# Side-chain recognition between a minibinder and a DUF1320 protein

The target was a DUF1320 domain-containing protein from Planctomycetota, and the binder was a 94-residue miniprotein.

Target sequence: MSYATHADLEGRLGTAAYVQLTDDVGSGVADVDKASVALREAEGEVNSFLGRRYAVPVDAGGQEALAALLRAVTLDIAEYRLHARRLLVPDAVTRKREAALAWLRRVASGEAVLPAVRELPRNAAEGIGAGIIGPERIMSREELEGL

Starting binder sequence: SPNYLEIPEELTKKEKKELVKYLSGLGNTVIVQAAFILEQAVKEGEARGELGDEPTPLPILQKKKFFTEEQLKEIEETVEEAVEIVKEIVKAQQ

The site was largely helical, with nonpolar residues such as Ala65, Leu66, Leu69 and Trp103, the loop residues Leu114 and Pro115, and the charged Arg12, Asp76 and Arg106. The binder met it mainly with its second helix. All structures and binding effects described here were computed, and none should be taken as an experimental result. Each mutant was built from, and compared with, the best design up to that point, called the incumbent.

## 1. S24F

The S24F mutant was predicted to bind far more weakly than the starting design. Ser24, in the binder's first helix, had only grazed target Ala65 and Ala68, and with phenylalanine there the binder could not be placed reliably. A gap that accommodated serine may have been too narrow for an aromatic ring.

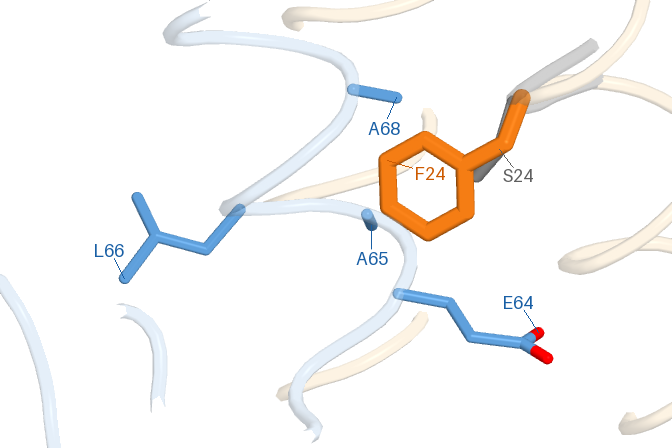
S24F laid onto the earlier pose near target Ala65 and Ala68, with the old side chain gray, the new one orange and target residues blue. Here and below, any dashes link polar atoms that lie close in one sampled model; some don't hold up in repeat predictions, and the text doesn't count them.

## 2. A35T/K64R

Combining A35T with K64R brought a large predicted loss. Binder Ala35, in the second helix, had lightly touched target Ala65, while the binder's loop residue Lys64 had no lasting contact. The mutant's binding mode was uncertain. Branched threonine may have crowded Ala65, but the two mutations were not tested separately.

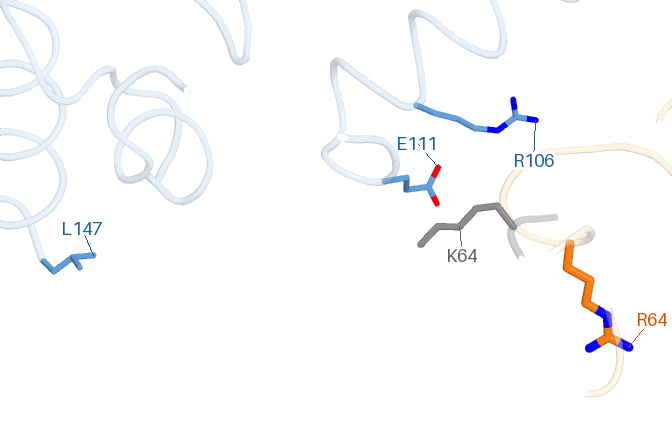
K64R with target Arg106, Glu111 and Leu147.

## 3. F36Y/F66K

F36Y/F66K was expected to be a much weaker binder. Phe36, in the binder's second helix, had nestled among target Ala65, Leu66, Leu69, Leu114 and Pro115, and the binder's loop residue Phe66 had rested against target Arg106. No dependable complex emerged for the mutant. Tyrosine could have pushed a hydroxyl into nonpolar surroundings, and lysine could have set one positive charge beside another; either might explain the result.

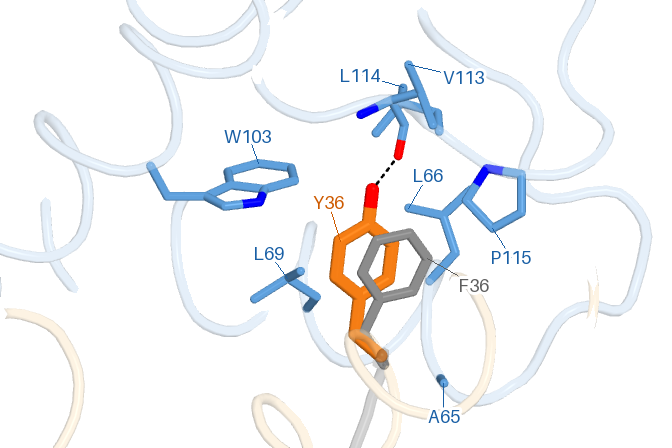
F36Y with target Ala65, Leu66, Leu69, Leu114 and Pro115.

## 4. T29K

T29K was expected to hurt binding severely. Thr29, early in the binder's second helix, had formed a hydrogen bond with target Asp76. Although lysine might seem a natural partner for aspartate, the mutant had no well-defined placement. The position probably suited a short hydroxyl-bearing side chain, and opposite charges alone did not make a fit.

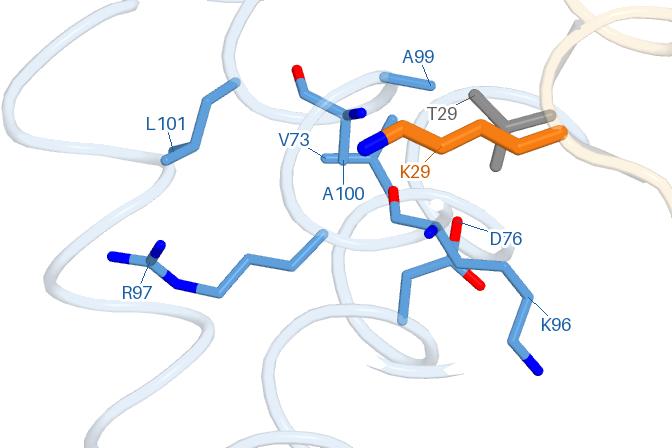
T29K laid onto the earlier pose, with target Val73, Asp76, Lys96 and Arg97.

## 5. S24W/E39K

For S24W/E39K, the prediction was much weaker binding. Binder Glu39, in the second helix, had lain against target Ala65 and hydrogen-bonded to the backbone of Glu64 and Ala65. Lysine cannot accept such bonds through its side chain, and tryptophan added even more bulk at binder position 24 than phenylalanine had. Both were plausible reasons why the mutant could not be positioned with confidence.

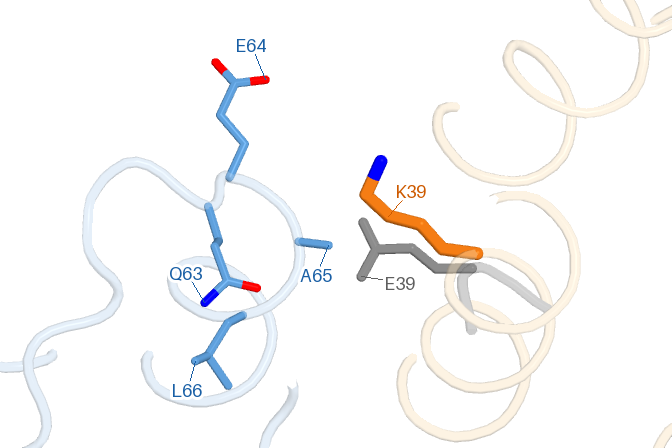
E39K with target Gln63, Glu64, Ala65 and Leu66.

## 6. Q40K/F66M

A large predicted loss followed Q40K/F66M. Gln40, in the binder's second helix, had leaned on target Pro115. The mutant gave it a positive charge and replaced the ring beside target Arg106 with a flexible chain. The resulting complex was too uncertain to show which change mattered more.

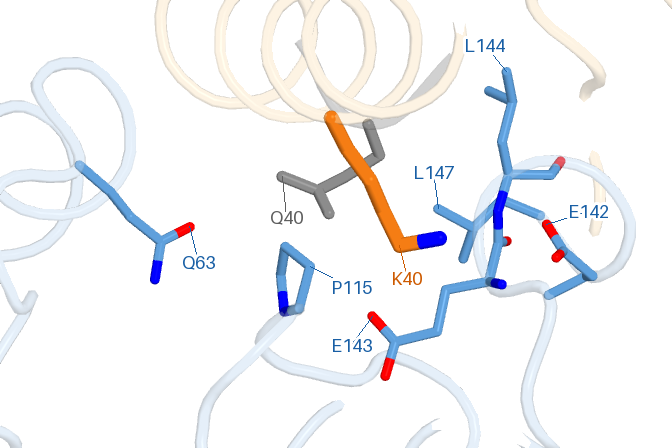
Q40K with target Gln63, Pro115, Glu142 and Glu143.

## 7. Q33E

The Q33E mutant was predicted to bind far more tightly and became the incumbent. Gln33, in the binder's second helix, had lain against target Leu69 and Trp103 while hydrogen-bonding to Arg106. Glutamate kept the nonpolar contacts and turned the hydrogen bond into a salt bridge. Because the two side chains have nearly the same shape, the likely advantage was a complementary charge added without disturbing the fit.

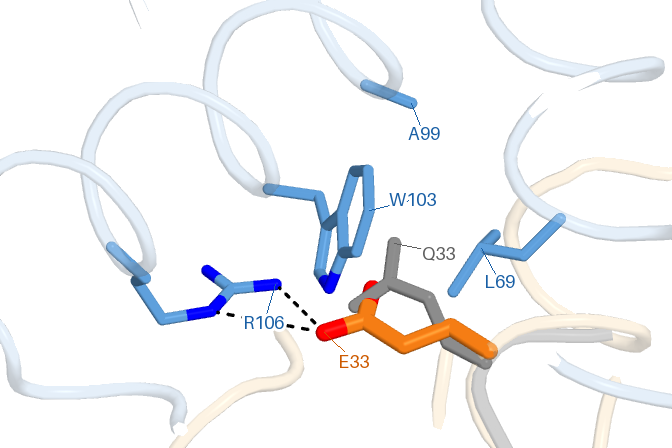
Q33E with target Leu69, Ala99, Trp103 and Arg106.

## 8. S24P/F36W

S24P/F36W was expected to be a far weaker binder than the Q33E incumbent. The contacts made by binder Ser24 and Phe36 gave way to an unresolved binding mode. Proline may have distorted the first helix, since it lacks a backbone amide hydrogen. Tryptophan may also have overfilled the space bounded by target Leu69, Leu114 and Pro115.

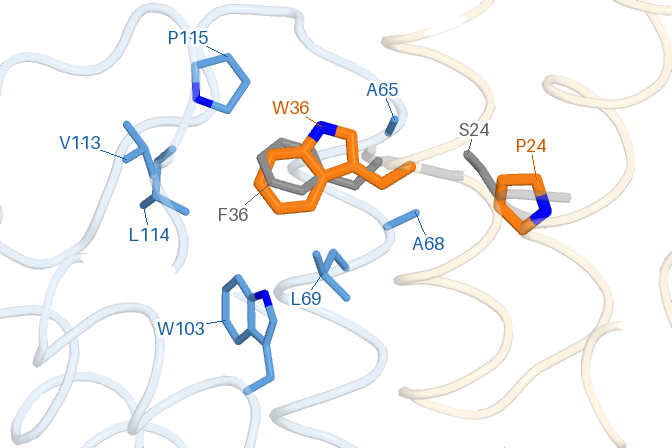
F36W and S24P with target Ala65, Ala68, Leu69, Leu114 and Pro115.

## 9. E39R

On its own, E39R produced a large predicted loss. In the incumbent, binder Glu39 had touched target Ala65 and hydrogen-bonded to its backbone; with arginine, no trustworthy arrangement was found. Backbone amides near the start of a helix often favor a negatively charged acceptor. Arginine, a positively charged donor, probably offered this spot the opposite of what it needed.

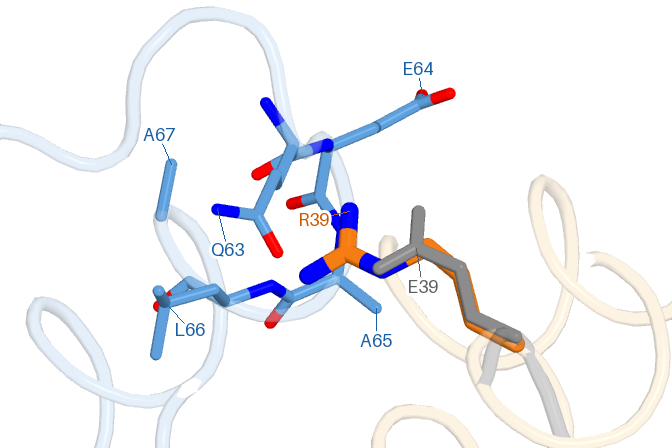
E39R laid onto the earlier pose, with target Gln63, Glu64, Ala65 and Leu66.

## 10. G27D/L61K

G27D/L61K gave a predicted gain, and both mutations joined Q33E in the incumbent. Gly27, in the loop before the binder's second helix, had reached target Arg12 through a backbone hydrogen bond. Aspartate instead lay against that arginine and formed a salt bridge with it. Binder position 61, also in a loop, had no persistent target contact as either leucine or lysine, while binder Glu39 picked up a contact with target Gln63. The salt bridge was the most direct explanation, though this mutant did not isolate it.

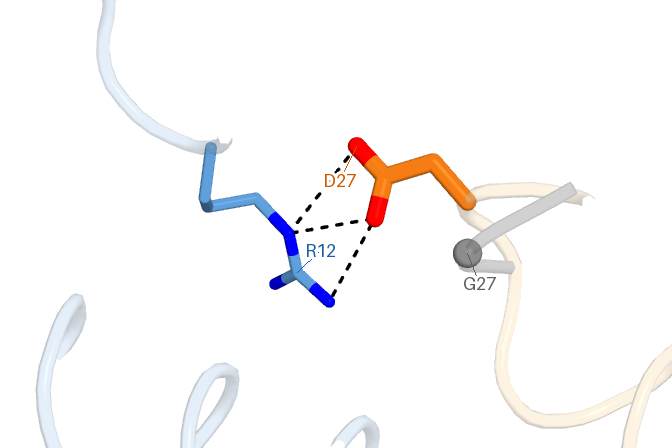
G27D with target Arg12.

## 11. F66L

With F66L, the binder was predicted to bind much more weakly. Binder Phe66 had rested against both Arg106 and Glu111 of the target, whereas leucine kept no stable contact. Hydrophobicity was evidently not enough. A flat aromatic ring reaches farther and can stack against arginine, an ability also missing from the lysine and methionine tried earlier.

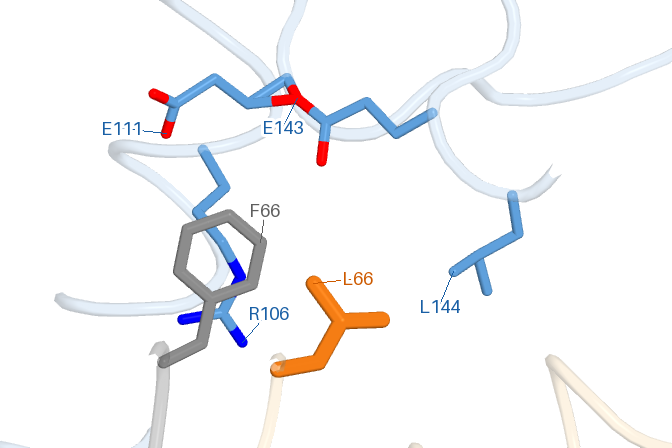
F66L with target Arg106, Glu111, Glu143 and Leu144.

## 12. E39K/F67A

The pair E39K/F67A was expected to hurt greatly. Binder Glu39 had touched target Gln63 and Ala65 and bonded to the backbone of Glu64 and Ala65, while the binder's loop residue Phe67 had only brushed target Arg106. The mutant's orientation remained in doubt. The charge reversal echoed E39R and may have been sufficient, leaving the cost of F67A unknown.

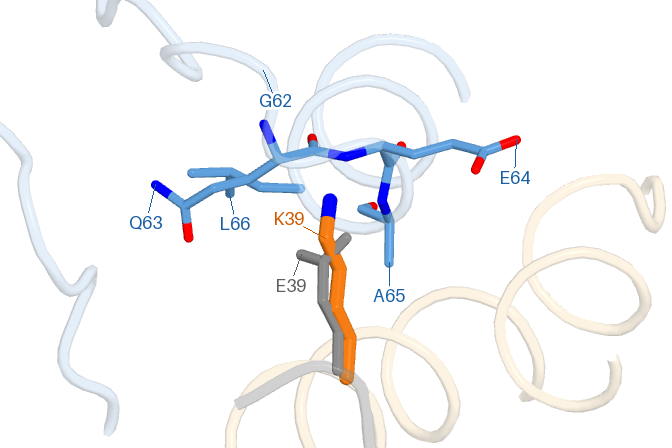
E39K laid onto the earlier pose, with target Gln63, Glu64, Ala65 and Leu66.

## 13. D27G/Q71L

D27G/Q71L was expected to be a much weaker binder. Restoring glycine at binder position 27 exchanged the salt bridge to target Arg12 for the original backbone hydrogen bond. In the binder's third helix, Gln71 had grazed target Ala99, and leucine made no consistent contact. The result supported a role for the aspartate, but Q71L may have shared in the loss.

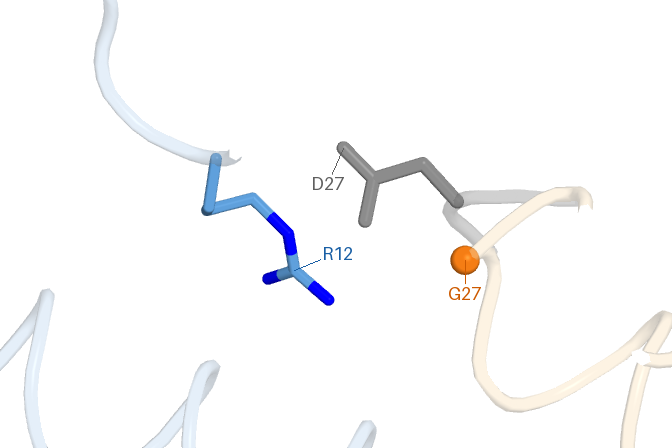
D27G with target Arg12.

## 14. K21Y/E39T

The outcome for K21Y/E39T was a large predicted loss. Lys21, in the binder's first helix, had lain against target Glu64, and tyrosine removed a positive charge beside that acid. Threonine at binder position 39 was neutral and probably too short to reach the target backbone as glutamate had. With no credible model of the complex, the two effects could not be disentangled.

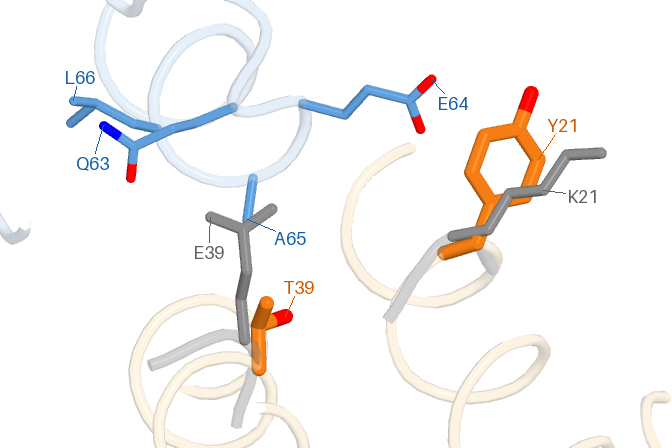
E39T and K21Y with target Gln63, Glu64, Ala65 and Leu66.

## 15. A35Q/F66L

A35Q/F66L was predicted to bind far more weakly. F66L had already been costly in the models, but here the placement of the whole binder became uncertain as well. Glutamine, like threonine before it, may have been too large for binder position 35, where alanine had just reached target Ala65.

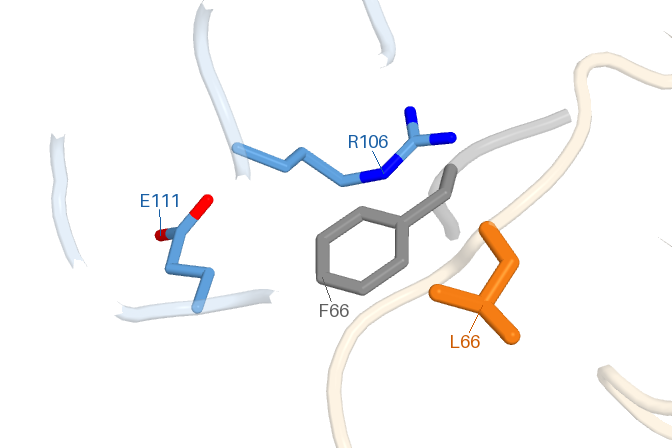
F66L with target Arg106 and Glu111.

## 16. V32A/I37A

V32A/I37A was expected to be a stronger binder and became the incumbent. Both mutations lay in the binder's second helix. Val32 had touched target Ala68 and Leu69, whereas alanine touched only Leu69; position 37 had no sustained contact before or after. Binder Phe36 also regained the contact with target Ala65 seen in the starting design. Alanine favors helices more than valine or isoleucine does, and less bulk may have let the helix settle better, but the contacts alone did not explain the gain or assign it to either mutation.

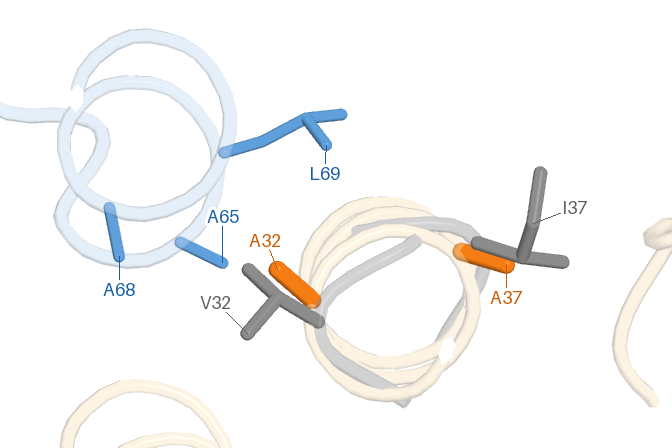
V32A and I37A with target Ala65, Ala68 and Leu69.

## The final design and what the target favored

The best design overall carried G27D/V32A/Q33E/I37A/L61K. It was predicted to bind far more tightly than the starting design, with a confidently modelled interface.

Final binder sequence: SPNYLEIPEELTKKEKKELVKYLSGLDNTVIAEAAFALEQAVKEGEARGELGDEPTPLPIKQKKKFFTEEQLKEIEETVEEAVEIVKEIVKAQQ

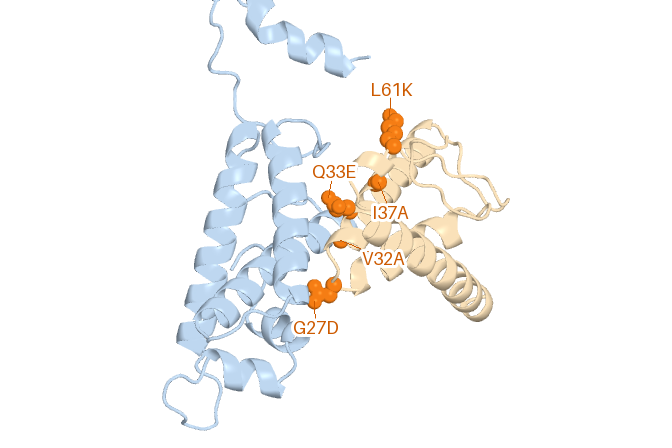
The whole final complex, with the target pale blue, the binder pale orange and side chains that differ from the start shown as orange spheres.

The predictions favored a nonpolar core surrounded by well-placed acids. Binder Phe36 sat among target Ala65, Leu66, Leu69, Leu114 and Pro115, with Ala32 against Leu69 and Gln40 against Pro115. Binder Glu33 paired with target Arg106 while touching Leu69 and Trp103, and was the only mutation shown to give a predicted gain by itself. Binder Asp27 paired with target Arg12, and binder Glu39 hydrogen-bonded to the target backbone from Glu64 to Leu66.

The models also favored a short hydrogen-bonding residue at binder position 29, where threonine met target Val73 and Asp76, and an aromatic ring at position 66, where phenylalanine lay against target Arg106 and Glu111 and bonded to Arg106 through a backbone hydrogen bond.

The clearest changes to avoid, according to the predictions, were a bulky ring at binder position 24, a positive charge at 29 or 39, and leucine in place of the ring at 66. Enlarging Ala35, replacing Phe36 or Lys21, and putting lysine at 40 also accompanied predicted losses, but only alongside other mutations, so those cautions were less certain.